# Interface review of a minibinder against a Pseudoxanthomonas RraB domain protein

The target was a regulator of ribonuclease activity B (RraB) domain-containing protein from Pseudoxanthomonas, possibly a single domain of it.

Target sequence: MITHEQLVEMFDNMARETTWDLRKPLVWGYFFTHGSRAPLEAVVPLLQEQGYRVIALYLEDKDNRKDPDLWWLHVEKTEVHTPDSLHERNQALYRFAEEHGLAAYDGMDVGAID

The site combined an aromatic patch on the target's strands, acidic side chains, a strand with backbone available for pairing, and a methionine-bearing helix. The starting design was a 75-residue minibinder.

Starting sequence: MSELELLKALKIMRRLMKRLVHYFKRRYPGLAENVKKAVERMKKEGKTEYIFTVEDGKDKFKIIIKGYSIIAAKL

A model of the two together, with the target as the first chain:
């Protein structure tokens, strides 16, 4: 699970290595995984009702043909976070994945608004 | 860091690498091959954090991969 300490470090990295104004919205990506497509597809309307944009629902490329399938649901929000607010979001998304029988909430990433 | 913790961190890094390649294939396809080459080098290095740039004649990004996160900053 992603820790609050890891998020503090992430925000330190953003401040040190980018010119971003962290007080302004950024594009935050959030990722769920499951062994099959259908459970991920089923939660799409629920996430859209919460204001997430659905970016992709895709099968991970396999390194070996014998590897089990892994599906990804990538959603986004354009929003402001602090380490505390992102930690609260991660906790909510971990609970969401558990409550809906998804294999995992697989974390977040961040990029600037284009 | 214990051997078990290192193995867990490297597994997480491999999943982050796949997210990164998929992101660039979808949104910045002109950069996707350069990102794939960077990922192949990262697999050989076996580190748990990376900071690097990728560019083509049009776009340039600074990429930070550490822990459970990717930061993709357009330069």
């Amino acid at each position: 699970m992603i820790t609050h300490e890891q998020l503090v470090e992430m925000f330190d990295n953003m401040a040190r290595e980018t010119t971003w104004d962290l007080r302004k919205p950024l594009v935050w990506g959030y990722f769920f995984t499951h062994g099959s497509r259908a459970p991920l597809e089923a939660v799409v309307p629920l996430l859209q009702e919460q204001g997430y944009r659905v970016i992709a629902l895709y099968l991970e490329d396999k390194d070996n043909r014998k590897d089990p399938d892994l599906w990804w649901l990538h959603v986004e929000k354009t929003e402001v976070h602090t380490p505390d607010s992102l930690h609260e979001r991660n906790q909510a998304l971990y609970r969401f994945a558990e409550e809906h029988g998804l294999a995992a909430y697989d974390g977040m990433d961040v990029g600037a608004i284009d | 860091m214990s051997e078990l913790e290192l193995l867990k961190a490297l597994k997480i890094m491999r999943r982050l690498m796949k997210r990164l390649v998929h992101y660039f294939k979808r949104r910045y396809p002109g950069l996707a091959e350069n990102v794939k080459k960077a990922v192949e080098r990262m697999k050989k290095e076996g580190k748990t954090e990376y900071i690097f740039t990728v560019e083509d004649g049009k776009d340039k990004f600074k990429i930070i991969i550490k822990g459970y996160s990717i930061i993709a900053a357009k330069l």

Binder helix 1 lay against target F31, Y58 and W72, while binder strand 3 paired with target V110 and met target M10, M14 and W20. All structures and outcomes here were computed, and none was checked by experiment. Each step was built on and compared with the reference, the best design up to that point.

## Helix 1 and the aromatic patch

Step 1 made H22→Q in the binder, replacing a histidine that rested on target Y58. Predicted binding stayed about level, and the reference was kept. Glutamine lay against the same tyrosine, suggesting that this contact did not require a ring.

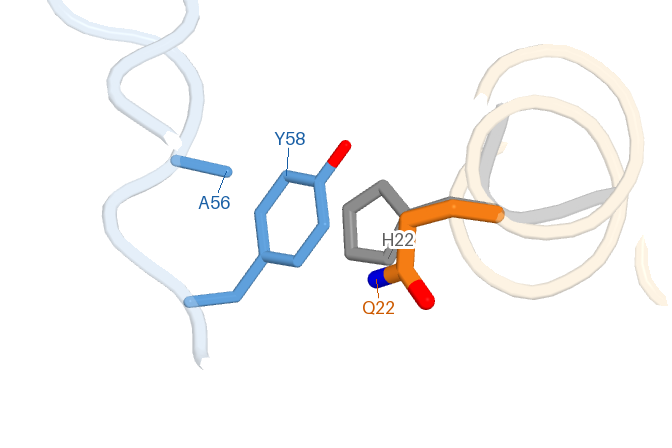
Binder H22→Q near target A56 and Y58, with the old side chain in gray, the new one in orange and target residues in blue. The close-ups each come from a single predicted structure, whose polar contacts are dashed; the text goes by what most predictions agree on, which may be fewer bonds.

Step 2, R19→S, shortened an arginine that lay on target F31 and W72 and hydrogen-bonded to the backbone of D106 and M108. The substitution was expected to hurt. Serine still touched both rings and bonded to target Y58, and new contacts appeared elsewhere, but these apparently could not replace the lost backbone bonds.

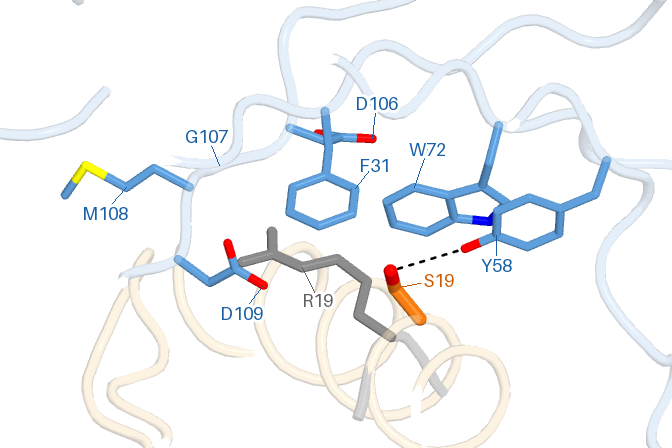
Binder R19→S among target F31, Y58, W72, D106 and M108.

In step 3, R15→F replaced an arginine that formed a salt bridge with target D106, hydrogen-bonded to T33 and leaned on W72. This was expected to hurt badly. Phenylalanine kept only the W72 contact, and its lack of charge and hydrogen-bond donors was the likely cost.

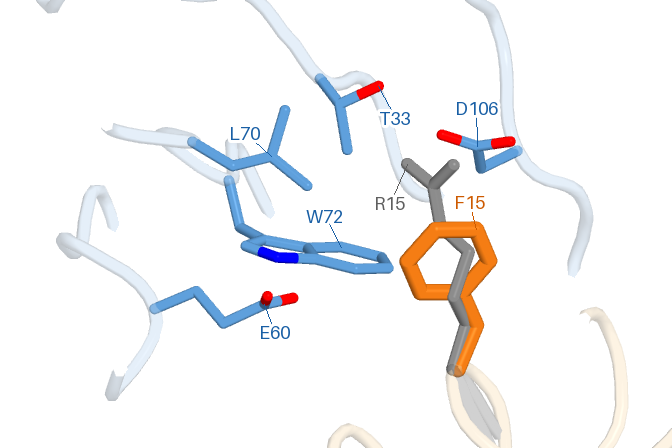
Binder R15→F beside target T33, W72 and D106.

## The paired strand

Step 4 introduced I70→R, where isoleucine had engaged target V110 through a backbone hydrogen bond. The change was expected to hurt, so isoleucine stayed. Arginine preserved that bond and added packing and a salt bridge with target D109, leaving the setback unexplained by the contacts.

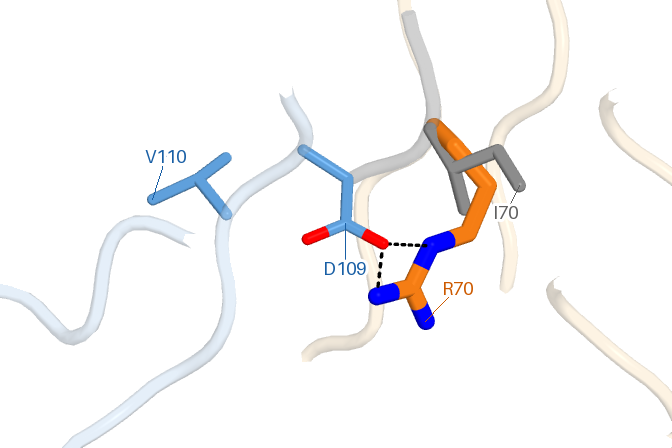
Binder I70→R alongside target D109 and V110.

## Helix 1 and the acidic loops

Step 5, R19→Y, put a ring in place of the arginine that spanned target F31, W72 and the backbone of D106 and M108. It was expected to hurt severely. Tyrosine settled against target F31, Y58 and H74, bonding to H74 instead of the backbone. Binder R15 also lost target T33, and binder K25 lost target D61, so the ring may have disturbed how the helix sat.

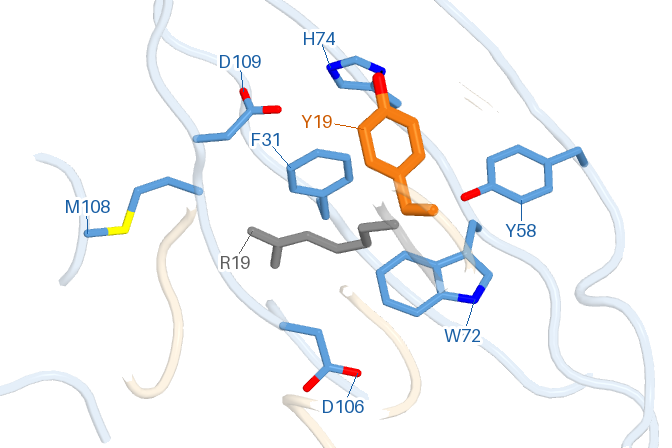
Binder R19→Y with target F31, Y58, H74, D106 and M108.

Step 6 combined R19→K/K25→F/R26→P. Binder R19 had bridged the target's rings and backbone, K25 had paired with target D61, and R26 had rested on target I55. Together the substitutions were expected to hurt greatly. Lysine kept both rings and engaged target D106 but missed M108, phenylalanine found no lasting partner, and proline only grazed I55. Proline may also have strained the helix, though no single cause was isolated.

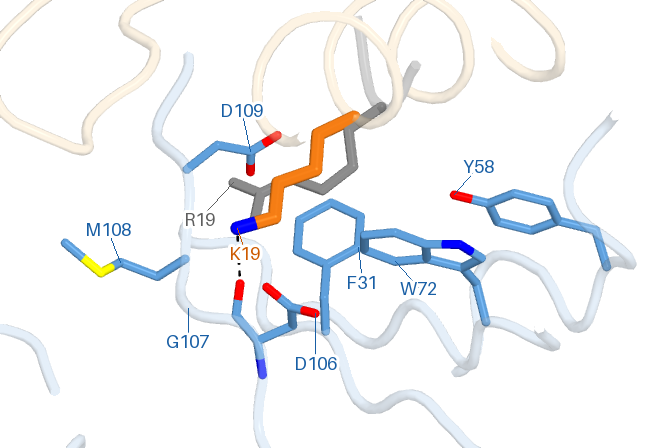
Binder R19→K near target F31, W72, D106 and M108.

In step 7, R19→T/R26→T/Y28→W altered the same two arginines, which met target F31, W72, D106, M108 and I55, plus a loop tyrosine hydrogen-bonded to target D114. A large loss of binding was predicted. Binder T19 retained only F31, T26 made no stable contact, and W28 scarcely reached D114. The damage plausibly accumulated across the three positions.

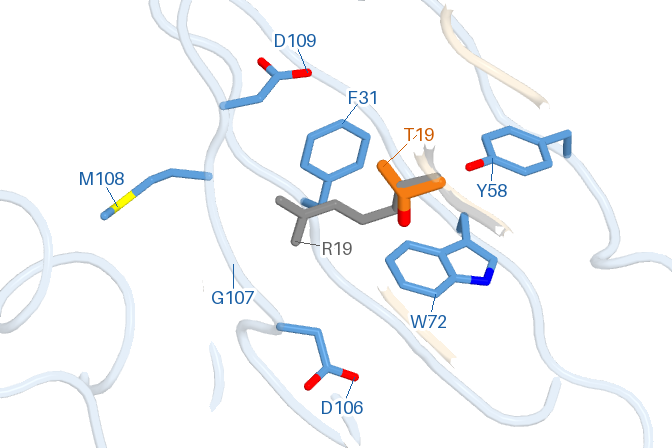
Binder R19→T facing target F31, W72, D106 and M108.

Step 8, R27→Y, exchanged an arginine at the end of helix 1 that formed a salt bridge with target D114. The swap was expected to hurt. Tyrosine lay against target I55, while binder K74 took up D114. That replacement bridge apparently did not make up for removing the charge at position 27.

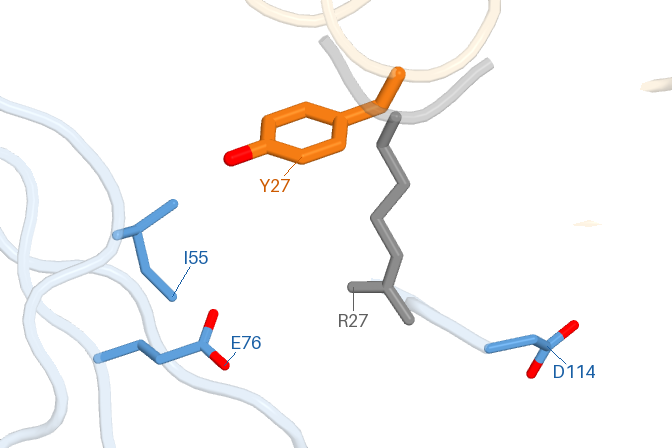
Binder R27→Y with target I55, E76 and D114.

Step 9 made K18→N/H22→L/R26→L. Binder K18 had touched target E60, bonded to the D61 backbone and paired with D63, while binder H22 and R26 met target Y58 and I55. The set was expected to hurt considerably. The leucines found target Y58 and A56, but asparagine only brushed E60. Losing hold of the acidic loop was a likely contributor, and the starting design remained the reference.

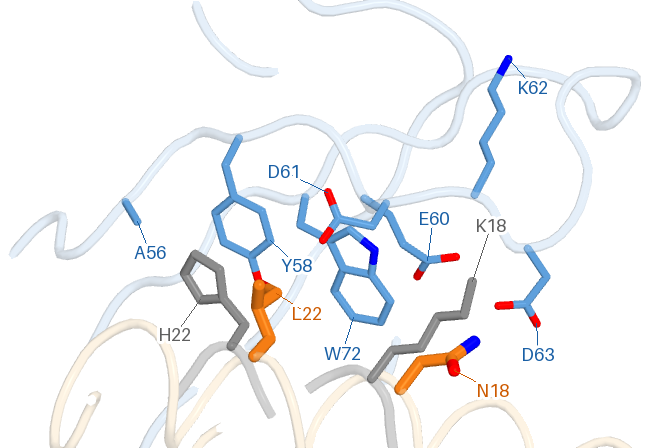
Binder K18→N/H22→L near target Y58, E60, D61 and D63.

## Strand 3 and the methionine patch

Step 10 placed S69→I in strand 3, where serine had touched target M10. This was expected to help, and the design became the reference. Isoleucine reached target I2, M10 and M108, probably filling a hydrophobic space that serine had left open. Neighboring binder Y68 gave up target Q6 for M1, G107 and a backbone bond with M108. Binder R15 lost its bond to target T33, which suggested that bond was dispensable.

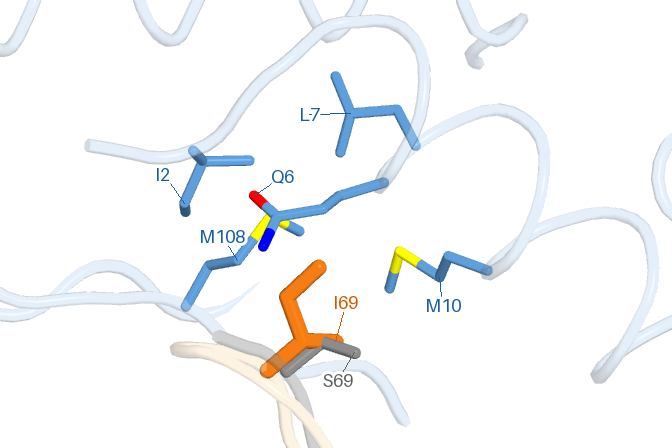
Binder S69→I among target I2, M10 and M108.

Step 11 applied Y68→N/I69→Q/A72→I. Binder Y68 had contacted target M1, I2, G107 and M108, I69 had occupied the methionine patch, and A72 had paired with the target V110 backbone. The combination was expected to hurt sharply. Asparagine kept only I2, glutamine met target M10 and the Q6 backbone, and isoleucine preserved the V110 bond. Binder positions 68 and 70 both lost backbone bonds to M108, so reduced packing and shorter strand pairing were plausible causes.

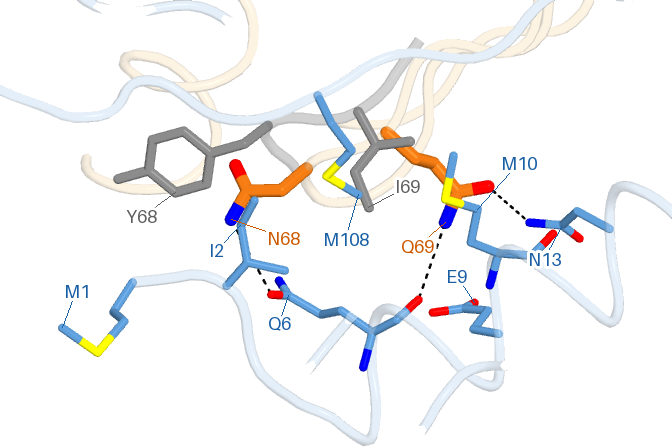
Binder Y68→N/I69→Q beside target M1, I2, Q6, M10 and M108.

## Helix 1 and the contacts near target E9

In step 12, R19→Y/H22→Y/G67→H changed the arginine on target F31, W72 and M108, the histidine on target Y58, and a loop glycine with no regular partner. These were expected to hurt heavily. Binder Y19 met target F31, H74 and D109, Y22 covered target A56 and Y58, and H67 reached target Q6, E9 and M10. Despite these additions, position 19 lost W72 and the M108 backbone, and step 5 made that tyrosine the leading suspect.

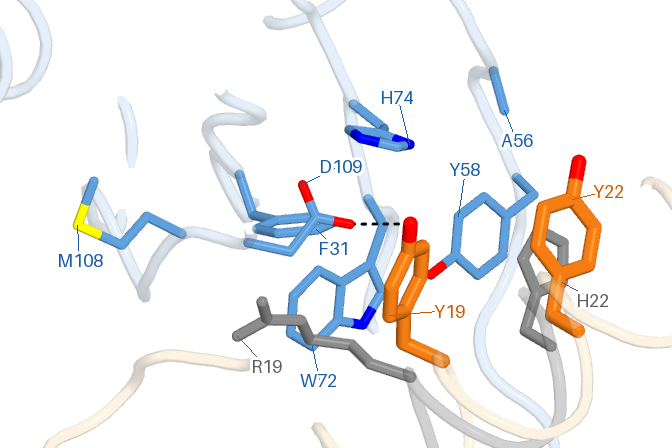
Binder R19→Y/H22→Y against target F31, A56, Y58, H74 and D109.

Step 13, K18→R/R19→K/K66→E, replaced the lysine on the target's E60–D63 loop, the arginine reaching target M108, and a strand 2 lysine paired with target E9. The trio was expected to hurt. Binder R18 kept the loop and added target W72, K19 bonded to the target D106 backbone instead of M108, and E66 lost the salt bridge. Either the shorter reach at 19 or an acid near E9 could have been responsible.

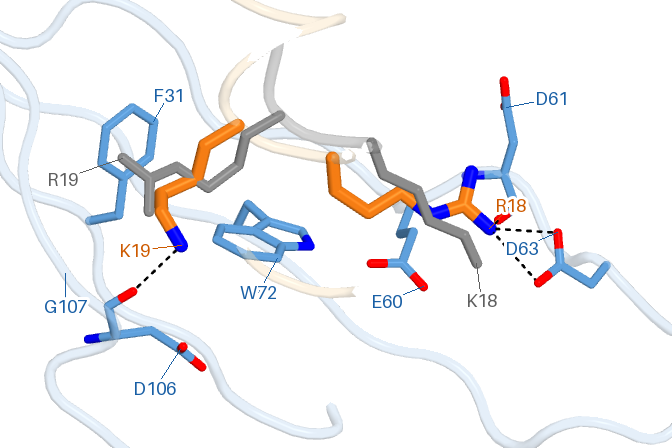
Binder K18→R/R19→K with target F31, E60, D63, W72 and D106.

Step 14 repeated H22→Q, now with I69 present and the histidine still on target Y58. This time it was expected to hurt, and histidine was retained. Glutamine kept Y58, and binder R26 gained a hydrogen bond to target H74, so the contacts offered no clear reason for the difference from step 1.

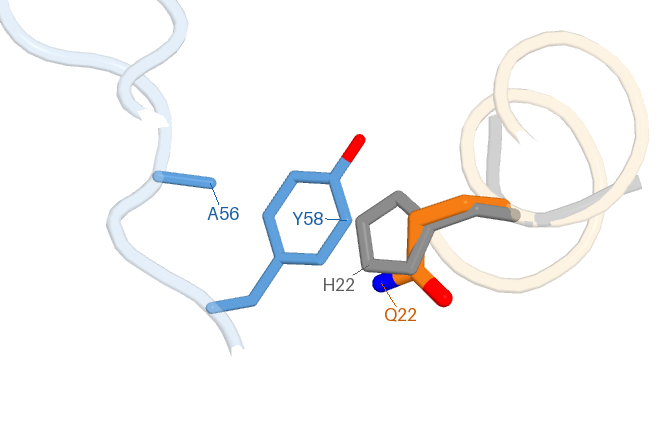
Binder H22→Q next to target A56 and Y58.

## The far ends of helix 1 and strand 3

Step 15 brought R27→K/A72→L/A73→N. The arginine had paired with target D114, binder A72 had bonded to the target V110 backbone, and A73 had touched target T18 and W20. The set was expected to help, and all three entered the reference. Each position kept those contacts, while leucine added packing against target D109 and asparagine bonded to the target E17 backbone, which binder K62 released. The fuller strand contacts may explain the gain, but no substitution was tested alone.

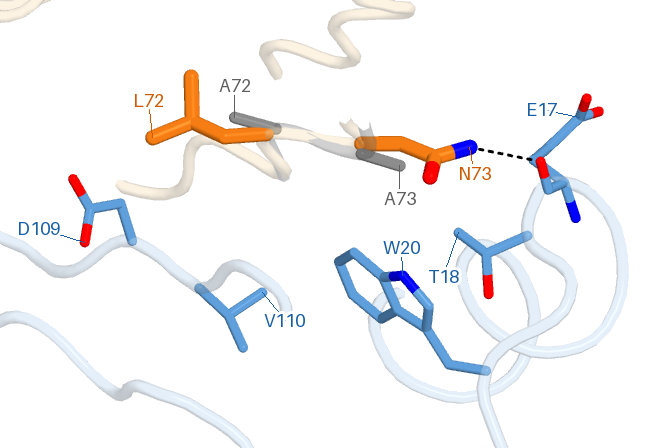
Binder A72→L/A73→N near target E17, T18, W20, D109 and V110.

## The rim of the interface

Step 16 made R14→Y/R26→L/N34→P. Binder R14 in helix 1 and N34 in helix 2 had no persistent contacts, and R26 only skimmed target I55, A56 and H74. The changes were expected to make little difference and were not carried forward. Tyrosine and proline also lacked partners, and leucine grazed I55 and A56, consistent with these positions contributing little to the interface.

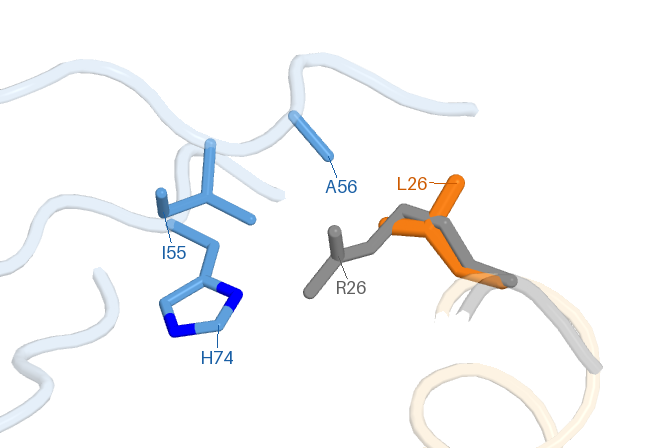
Binder R26→L beside target I55, A56 and H74.

## Around target D106

In step 17, H22→Q/G30→E/Y68→K replaced the histidine on target Y58, an unengaged helix 2 glycine, and the tyrosine on target M1, I2, G107 and M108. Predicted binding was essentially unchanged, and the reference stood. Glutamine kept Y58 and glutamate found no partner. Lysine retained I2 and the M108 backbone bond, and its new salt bridge with target D106 may have offset the lost ring contacts.

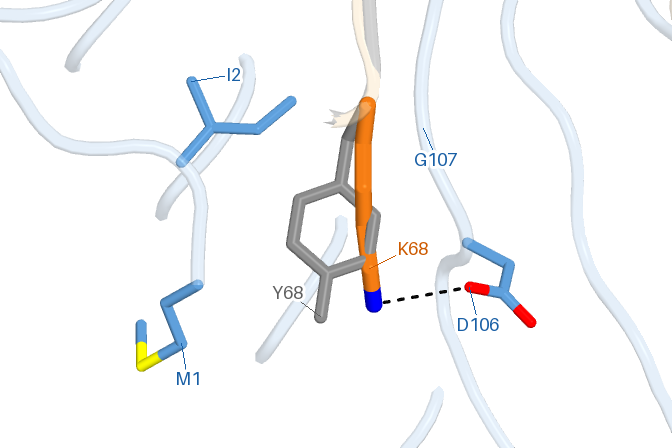
Binder Y68→K among target M1, I2, D106 and G107.

Step 18, R15→Y, exchanged an arginine whose remaining contact was its salt bridge with target D106. The substitution was expected to hurt and was dropped. Tyrosine lay against target L70 and W72, and binder N73 gained a bond to target W20. As with phenylalanine in step 3, aromatic packing seemed a poor trade for the charge pair.

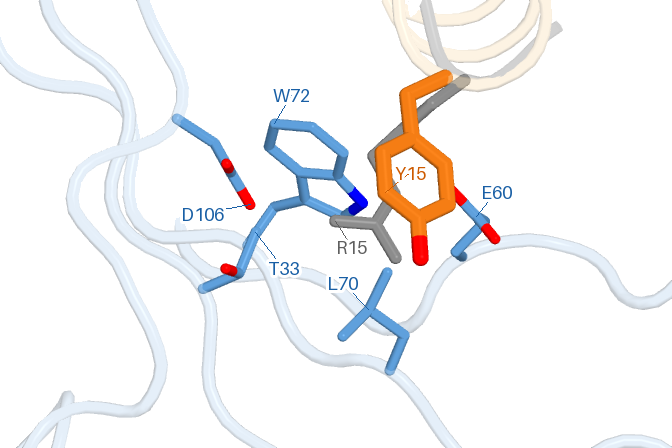
Binder R15→Y near target L70, W72 and D106.

## The interface as a whole

The best design came from step 15 and carried R27→K/S69→I/A72→L/A73→N. Its modelled interface was confident, and it was predicted to bind far better than the start.

Final sequence: MSELELLKALKIMRRLMKRLVHYFKRKYPGLAENVKKAVERMKKEGKTEYIFTVEDGKDKFKIIIKGYIIILNKL

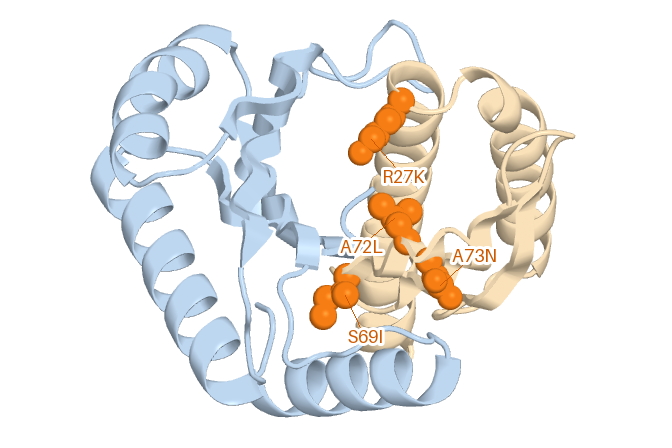
The final complex, with the target in pale blue, the binder in pale orange and side chains that differ from the start as orange spheres.

Along binder helix 1, the predictions favored long, positively charged side chains: arginine at 15 for target D106, lysine at 18 for target E60 and D63, and lysine or arginine at 27 for target D114. Support was broadest for arginine at 19, which could lie on target F31 and W72 while reaching the backbone of D106 and M108. Every design that replaced it fared worse, whereas position 18 was changed only in combinations. Histidine at 22 was the safer partner for target Y58.

Along binder strand 3, the predictions favored intact backbone pairing with target M108 and V110, and a hydrophobic side chain at 69 for target I2, M10 and M108. Binder I71 covered the adjoining hydrophobic surface but was never varied. Leucine at 72 and asparagine at 73 were favored as a group with lysine at 27. The predictions argued against aromatic rings at 15, 19 or 27, arginine at 70, and polar replacements at 68 and 69 together. Extra contacts alone were an unreliable guide, especially when they displaced a salt bridge or a bond to the target's backbone.